# A helical minibinder against a virion structural protein

The surface covered on this virion structural protein comprised a set of β-strands bearing exposed hydrophobic side chains, a short helix with acidic residues around it, and a loop containing serine and proline. Structures were computed, and every effect on binding reported here came from a calculation rather than an experiment.

Target sequence: MSTAEPFDYLFLETLLVERIRAEVPGLQDVSGVPDLATLDEQRQGSPCVYVVYLGDEIGTGASHQGGSRAIQTVTQHWAAVLTLYYADAQGDGQGARREAGPLLGRLLKALTGWVPDQGVTPLARSPQASPVSYSNGFFYFPLVFTANFVFPRLKSWKP

Starting binder sequence: MKKSKKRKKKKRKRAAIIIIKIVIGQYIPRDKYKDRKEYEEALVEKVSSAEGLKKFLEEYDGSTLPSWARRKLRRYLKVLED

This is the structural model for those sequences.
């Protein structure tokens, strides 16, 4: 990033995208999206990975000693959604699963336990597998991760 | 007459269902169901309509569904109701 935003709550989006681009070759596109509705399935490439912010929660371990309730541990939930095009004419979806397996493996290796930035915990994979979805020729393989950090990050200046 | 708004609405609903499945999948354990078919039927019931999702949110209000998930699902409930 060319300019640090000390209050950018969603700073992990760019870090996730850059990490996936660096560690998982063969993707047509890697980008952050606000939700999957912004995708145009008629023009969408394959394979792609989309980074989606799902939500957050306030950590129960936030300190209240010394008075500032404005400083809290947060947990954020992020999805990396692998998308693959396989039209019905290509059979029962076996091709999608065969292509997805290695890519999902590379995504898991790239992201699980990765420390995105100082002050952020290593990413943890959610223990609950999310189901695969199919829409208009595209399979959606989601992987969900959590990250924890203290916010605001006022003293966390980045070059 | 142009049908582009109707197509965008349908795309938005389909995308919402995918996100709803991702979020609900974090909190409804698959191993509590006899098999994948039973799990997917239960999940489809919860996400296939605004009524189903509303019923799920009433059932899971509070202790088992964190507030971020409830807020996200309520946002997508509005999309399904549109």
């Amino acid at each position: 990033m060319s300019t640090a935003e000390p209050f950018d709550y969603l700073f992990l989006e760019t870090l996730l995208v850059e990490r996936i681009r660096a560690e998982v070759p063969g993707l047509q596109d890697v980008s952050g999206v606000p939700d999957l509705a912004t995708l145009d399935e008629q023009r969408q490439g394959s394979p792609c990975v989309y980074v989606v912010y799902l939500g957050d929660e306030i950590g129960t371990g936030a300190s209240h000693q010394g008075g500032s309730r404005a400083i809290q541990t947060v947990t954020q939930h992020w999805a990396a959604v692998l998308t693959l095009y396989y039209a019905d004419a290509q059979g029962d979806g076996q091709g999608a699963r065969r292509e997805a397996g290695p890519l999902l493996g590379r995504l898991l290796k790239a992201l699980t336990g990765w420390v995105p930035d100082q002050g952020v915990t290593p990413l943890a994979r959610s223990p609950q597998a999310s189901p695969v979805s199919y829409s208009n020729g595209f399979f959606y393989f989601p992987l969900v991760f959590t990250a924890n950090f203290v916010f605001p990050r006022l003293k966390s200046w980045k070059p | 007459m142009k049908k582009s708004k109707k197509r965008k609405k349908k795309k938005r609903k389909r995308a919402a269902i995918i996100i709803i499945k991702i979020v609900i999948g974090q909190y409804i354990p698959r191993d509590k169901y006899k098999d994948r078919k039973e799990y997917e039927e239960a999940l489809v019931e919860k996400v296939s309509s605004a009524e189903g999702l509303k019923k799920f949110l009433e059932e899971y209000d509070g202790s088992t569904l964190p507030s971020w998930a409830r807020r996200k699902l309520r946002r997508y409930l509005k999309v399904l109701e549109d």

In the starting model, binder helix 1 ran across the site, placing A15 at the target helix, I18 and I22 on the strands, and Q26 beside the loop. Binder helix 2 met target P131, and helix 4 laid W68 along target L54 to E57. Each candidate was made from, and compared with, the current lead, initially the starting design.

## The loop around target P131 and the adjoining strand

Predicted binding after Y39W/L43I/V44H was stronger. Binder Y39 had made no consistent contact, whereas W39 lay against target A129, S130 and P131. Binder position 43 met P131 before and after, and position 44 stayed clear of the target. Binder R36 and E40 also gained hydrogen bonds to the target backbone, although K21 and K72 lost contacts. A broad indole ring suits a proline-containing surface, making W39 a plausible but unisolated contributor. This candidate became the current lead.

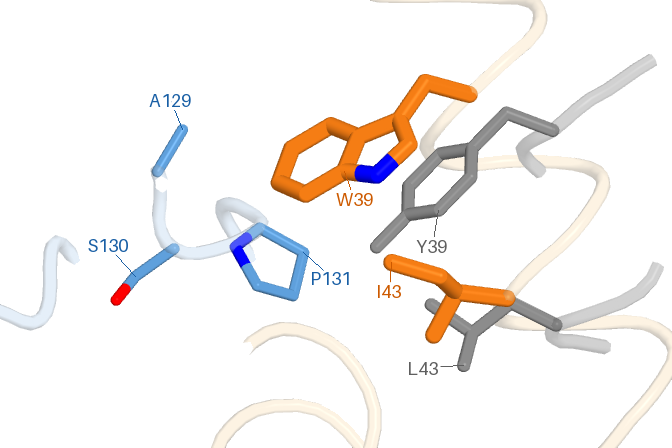
Y39W and L43I beside target A129, S130 and P131, with old side chains in gray, new ones in orange and target residues in blue. Dashes in these pictures mark polar contacts in a single prediction; the text counts only contacts that most of the models share.

The next change modeled was R14Q, which appeared to leave binding essentially unaffected. Binder R14 had only grazed target S135 and N136, while the glutamine hydrogen-bonded to both. Exposed polar groups already bond to water, which may explain the lack of benefit. The change was not kept.

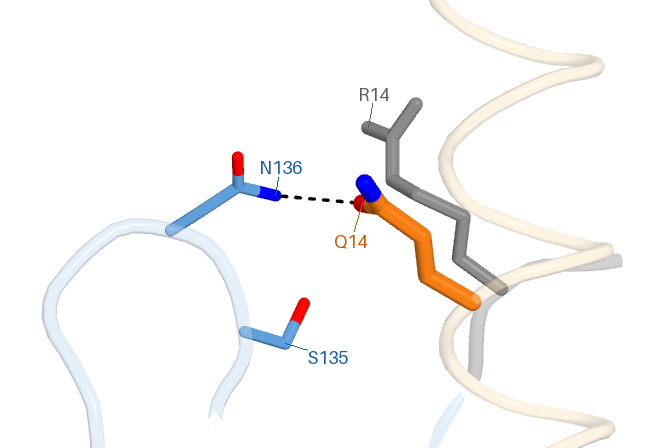
R14Q with target S135 and N136.

## The strand face around target L54 and V144

The predicted consequence of I22V/E40R/W68L was greatly weakened binding, and the candidate could not be placed reliably on the target. In the current lead, binder I22 rested on target L54 and P142, E40 bonded to the backbone of target V132, and W68 covered target L54 to E57 and H77. Two hydrophobic side chains shrank and a charge was reversed together, so the loss could not be assigned to one change.

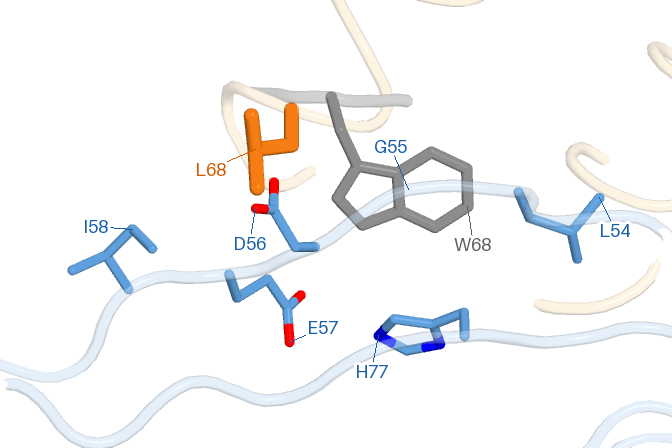
W68L, laid onto the earlier design's pose, with target L54 to I58 and H77.

Binding after I22L/R36K/E40A was computed to be far weaker, again without a dependable pose. Leucine has the size of isoleucine but branches differently, and may have fitted target L54 and P142 less well. The side chains of binder R36 and E40, which had bonded to the backbone of target S130 and V132, were also replaced, offering another explanation.

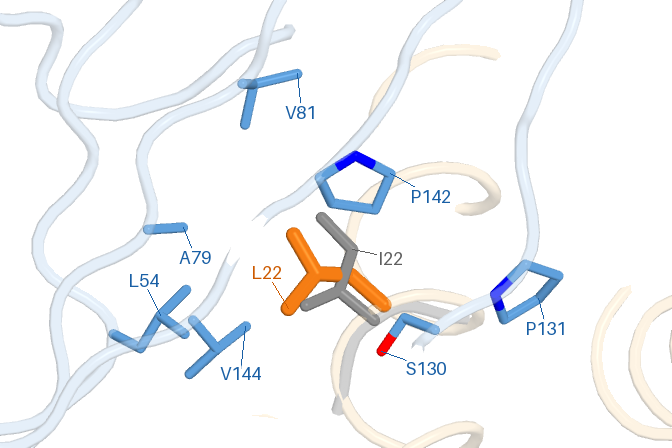
I22L among target residues including L54, P142 and V144.

Modeling of I22W/Q26H indicated severely impaired binding and left the binder's position uncertain. Binder Q26 had hydrogen-bonded to target S126 while lying against V144. Histidine may have lacked its flexible reach, and tryptophan may have been too bulky for the space that binder I22 occupied.

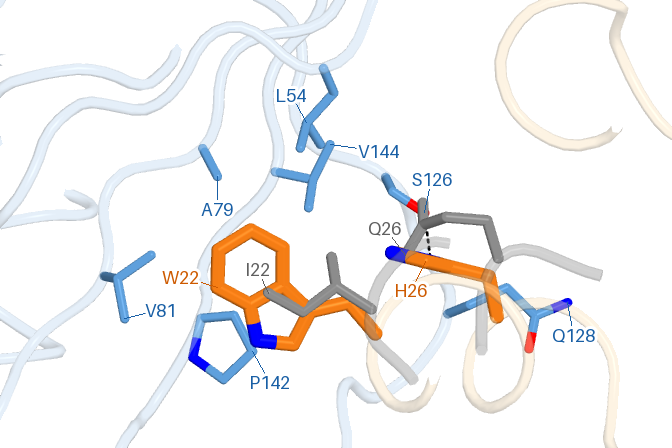
I22W and Q26H near target L54, S126, P142 and V144.

A15P/Q26N resulted in much weaker predicted binding, with no trustworthy pose. Binder A15 had sat against target L36 and A37, and a proline there could have distorted helix 1. Asparagine, one carbon shorter than glutamine, may also have fallen short of target S126.

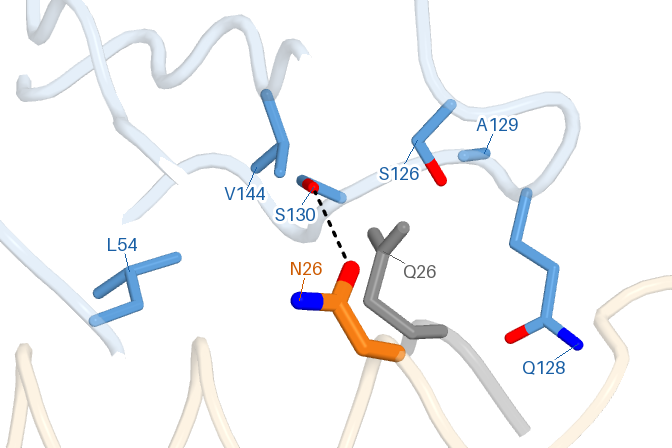
Q26N near target S126, S130 and V144.

## The target helix and the strand edge

Predicted binding after A15D was weaker. The aspartate kept the alanine's contact with target A37, lost that with L36, and lay close to target E41. A carboxylate was probably ill suited to a hydrophobic patch with another negative charge nearby.

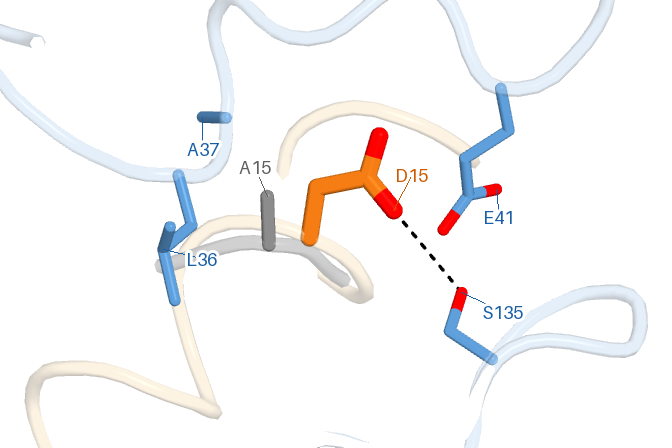
A15D with target L36, A37, E41 and S135.

When K72H was modeled, it appeared to impair binding. Binder K72 had only brushed target L54, whereas the histidine lay against it and hydrogen-bonded to its backbone. Binder W68 also gained a hydrogen bond to target H77, and R71 a salt bridge with target D56. These added contacts did not explain the decline.

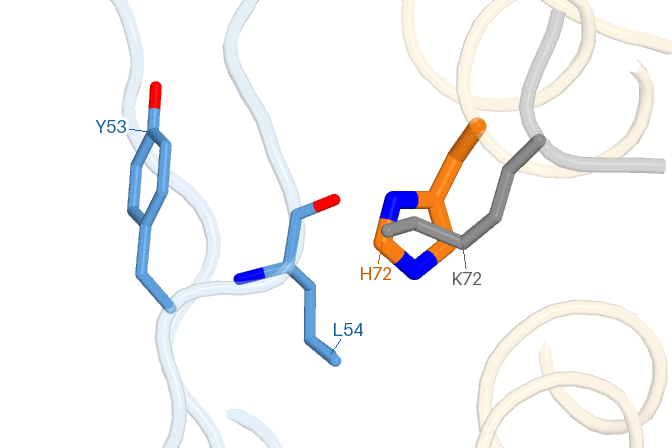
K72H beside target Y53 and L54.

The computed consequence of I18V/W68A was a large loss of binding, and no reliable pose emerged. Binder I18 had contacted target L36, S133 and Y140, and W68 had spanned the stretch from target L54 to E57. Both changes removed hydrophobic surface, the loss of the indole far more, but their effects were not separated.

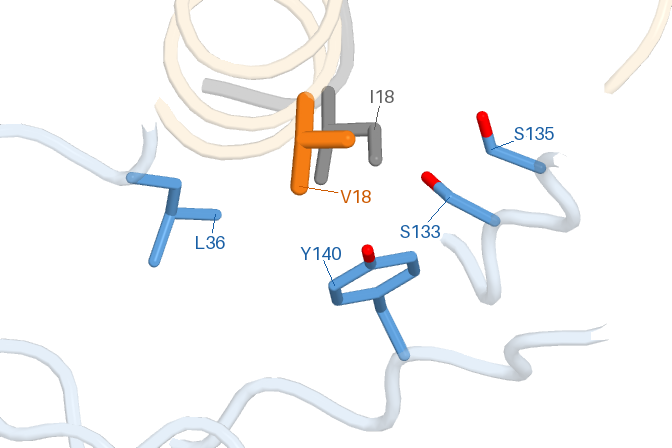
I18V with target L36, S133, S135 and Y140.

## The rim and the loop around target Q128

Binding after I28V/E41K was predicted to be about the same. Neither binder position had touched the target consistently; afterwards V28 merely grazed target Q128 and K41 remained free. Binder K72 regained its hydrogen bond to the backbone of target L54, without evident benefit. The changes were not retained.

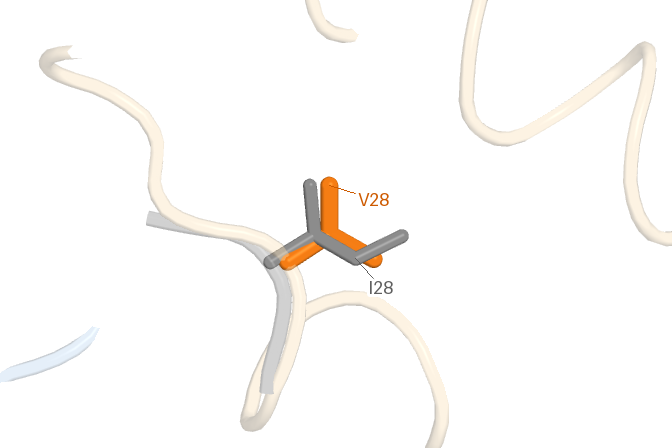
I28V, with no target residue near enough to be drawn.

In the model, K8R/R75Y appeared to enhance binding. Neither binder position made a persistent contact before or after, so the contacts left the gain unexplained. Both changes were carried forward in the current lead.

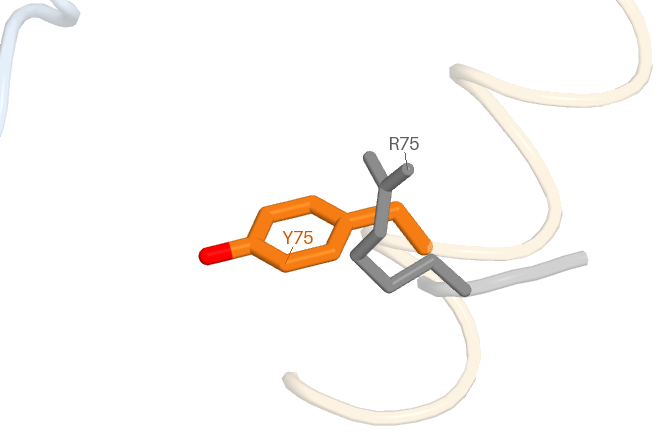
R75Y, with no target residue near enough to be drawn.

G25Y/Q26T/W39S led to greatly weakened predicted binding. Binder Y25 packed against target P131, which the glycine had scarcely reached, and the backbone at binder positions 25, 26 and 28 bonded to target Q128. T26 kept the glutamine's contacts with target S130 and V144 but lost S126. Binder S39 gave up the tryptophan's hold on the loop, and R36 and E40 lost their bonds to the target backbone. The new hydrogen bonds apparently could not make up for these losses.

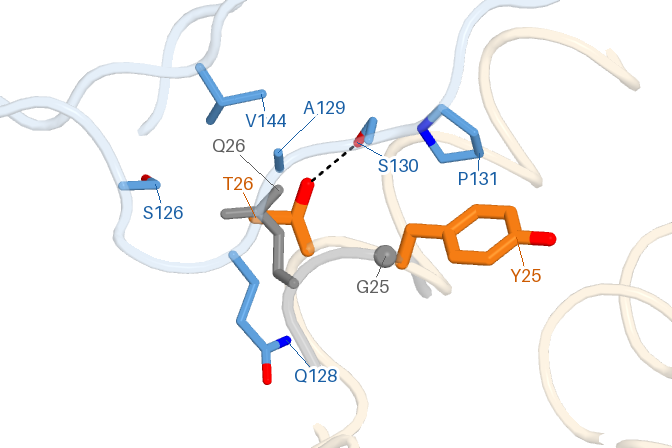
Q26T and G25Y with target S126, Q128 to P131 and V144.

## The flanks at target L54, D35 and Y140

Modeled binding after K72R was stronger. The lysine had rested against target L54, and the arginine did so while also hydrogen-bonding to its backbone. Because histidine had formed such a bond and fared worse, the bond alone was an insufficient explanation; arginine's length and positive charge may have mattered too. On helix 1, binder R8 and R12 gained salt bridges with target D35, while K11, A15 and I18 each lost a contact with the target helix. This candidate became the current lead.

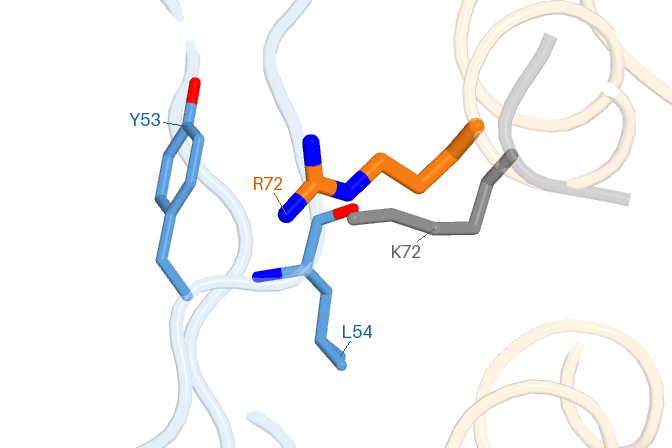
K72R beside target Y53 and L54.

R8Q/I18Y/E40S was modeled next and appeared to impair binding severely. The binder shifted on the target, and the salt bridges from binder positions 8 and 12 to target D35 disappeared. Binder Y18 kept contact with target Y140 but exchanged L39 for V81, S133 and the backbone of P131. Binder S40 preserved the hydrogen bond to target V132. The lost charge or the larger ring could have displaced helix 1.

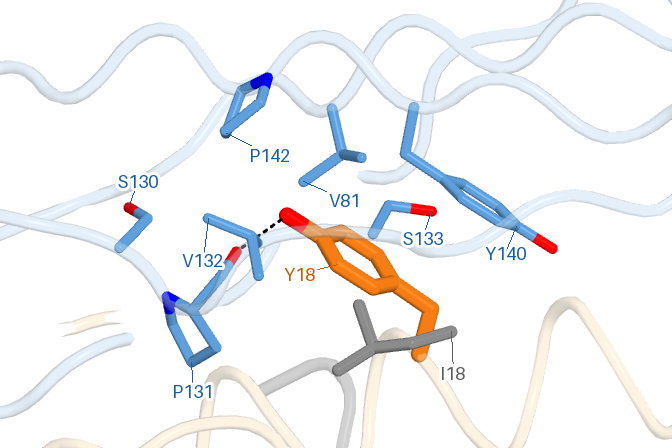
I18Y among target residues including V81, P131, S133 and Y140.

The expected consequence of K21R/V23A/R72Q was far weaker binding, and the pose was unresolved. Binder K21 had only skimmed target P131 and S133, and V23 target L54, whereas R72 had both packed against and bonded to L54. Losing the arginine was a plausible cause, although the other changes could not be excluded.

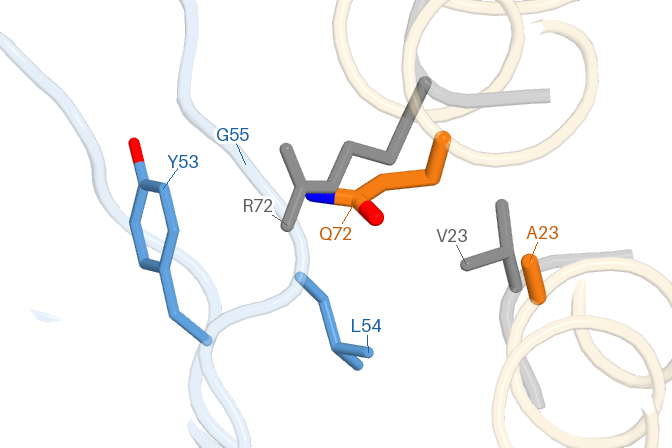
R72Q and V23A with target Y53, L54 and G55.

Predicted binding after A15G was much weaker. The alanine had nestled against target L36 and L39, whereas the glycine hardly reached L36 and A37. Binder R14 gained contacts, but R8 and R12 lost their salt bridges with target D35. Glycine lacks the methyl group and favors helices less, and either property could have loosened this part of the interface.

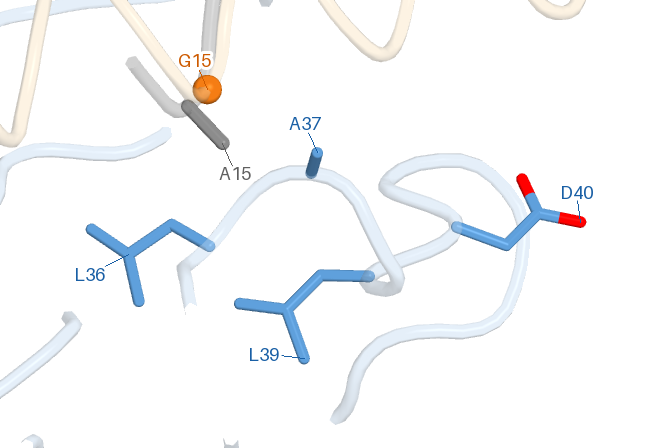
A15G with target L36, A37, L39 and D40.

## The interface as a whole

The best design combined Y39W/L43I/V44H, K8R/R75Y and K72R. Its interface was modeled with confidence, and its predicted binding far exceeded that of the starting design.

Final binder sequence: MKKSKKRRKKKRKRAAIIIIKIVIGQYIPRDKYKDRKEWEEAIHEKVSSAEGLKKFLEEYDGSTLPSWARRRLRYYLKVLED

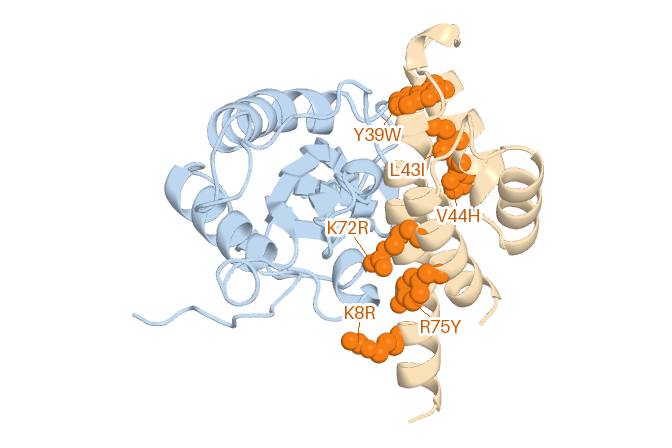
The final complex, with the target in pale blue, the binder in pale orange and side chains that differ from the start as orange spheres.

The predictions favored a closely fitted hydrophobic center: binder A15 against target L36 and L39, I18 against L39 and Y140, and I22 against L54 and P142. Around it, they favored binder Q26 reaching target S126, W39 and I43 covering P131, E40 bonding to the V132 backbone, and W68 lying along L54 to E57. Support for most of these came from combined changes; the evidence was most direct for alanine at 15 and for arginine at 72, beside target L54. The acidic border was met by arginines, with binder R8 and R12 at target D35, R14 at D40 and R71 at D56, although R14 had been replaceable in an earlier lead.

The predictions disfavored aspartate or glycine at binder position 15, histidine at 72, and combinations that reshaped I18, I22 or Q26 or removed either interface tryptophan. They did not favor added hydrogen bonds for their own sake, particularly where existing packing was given up.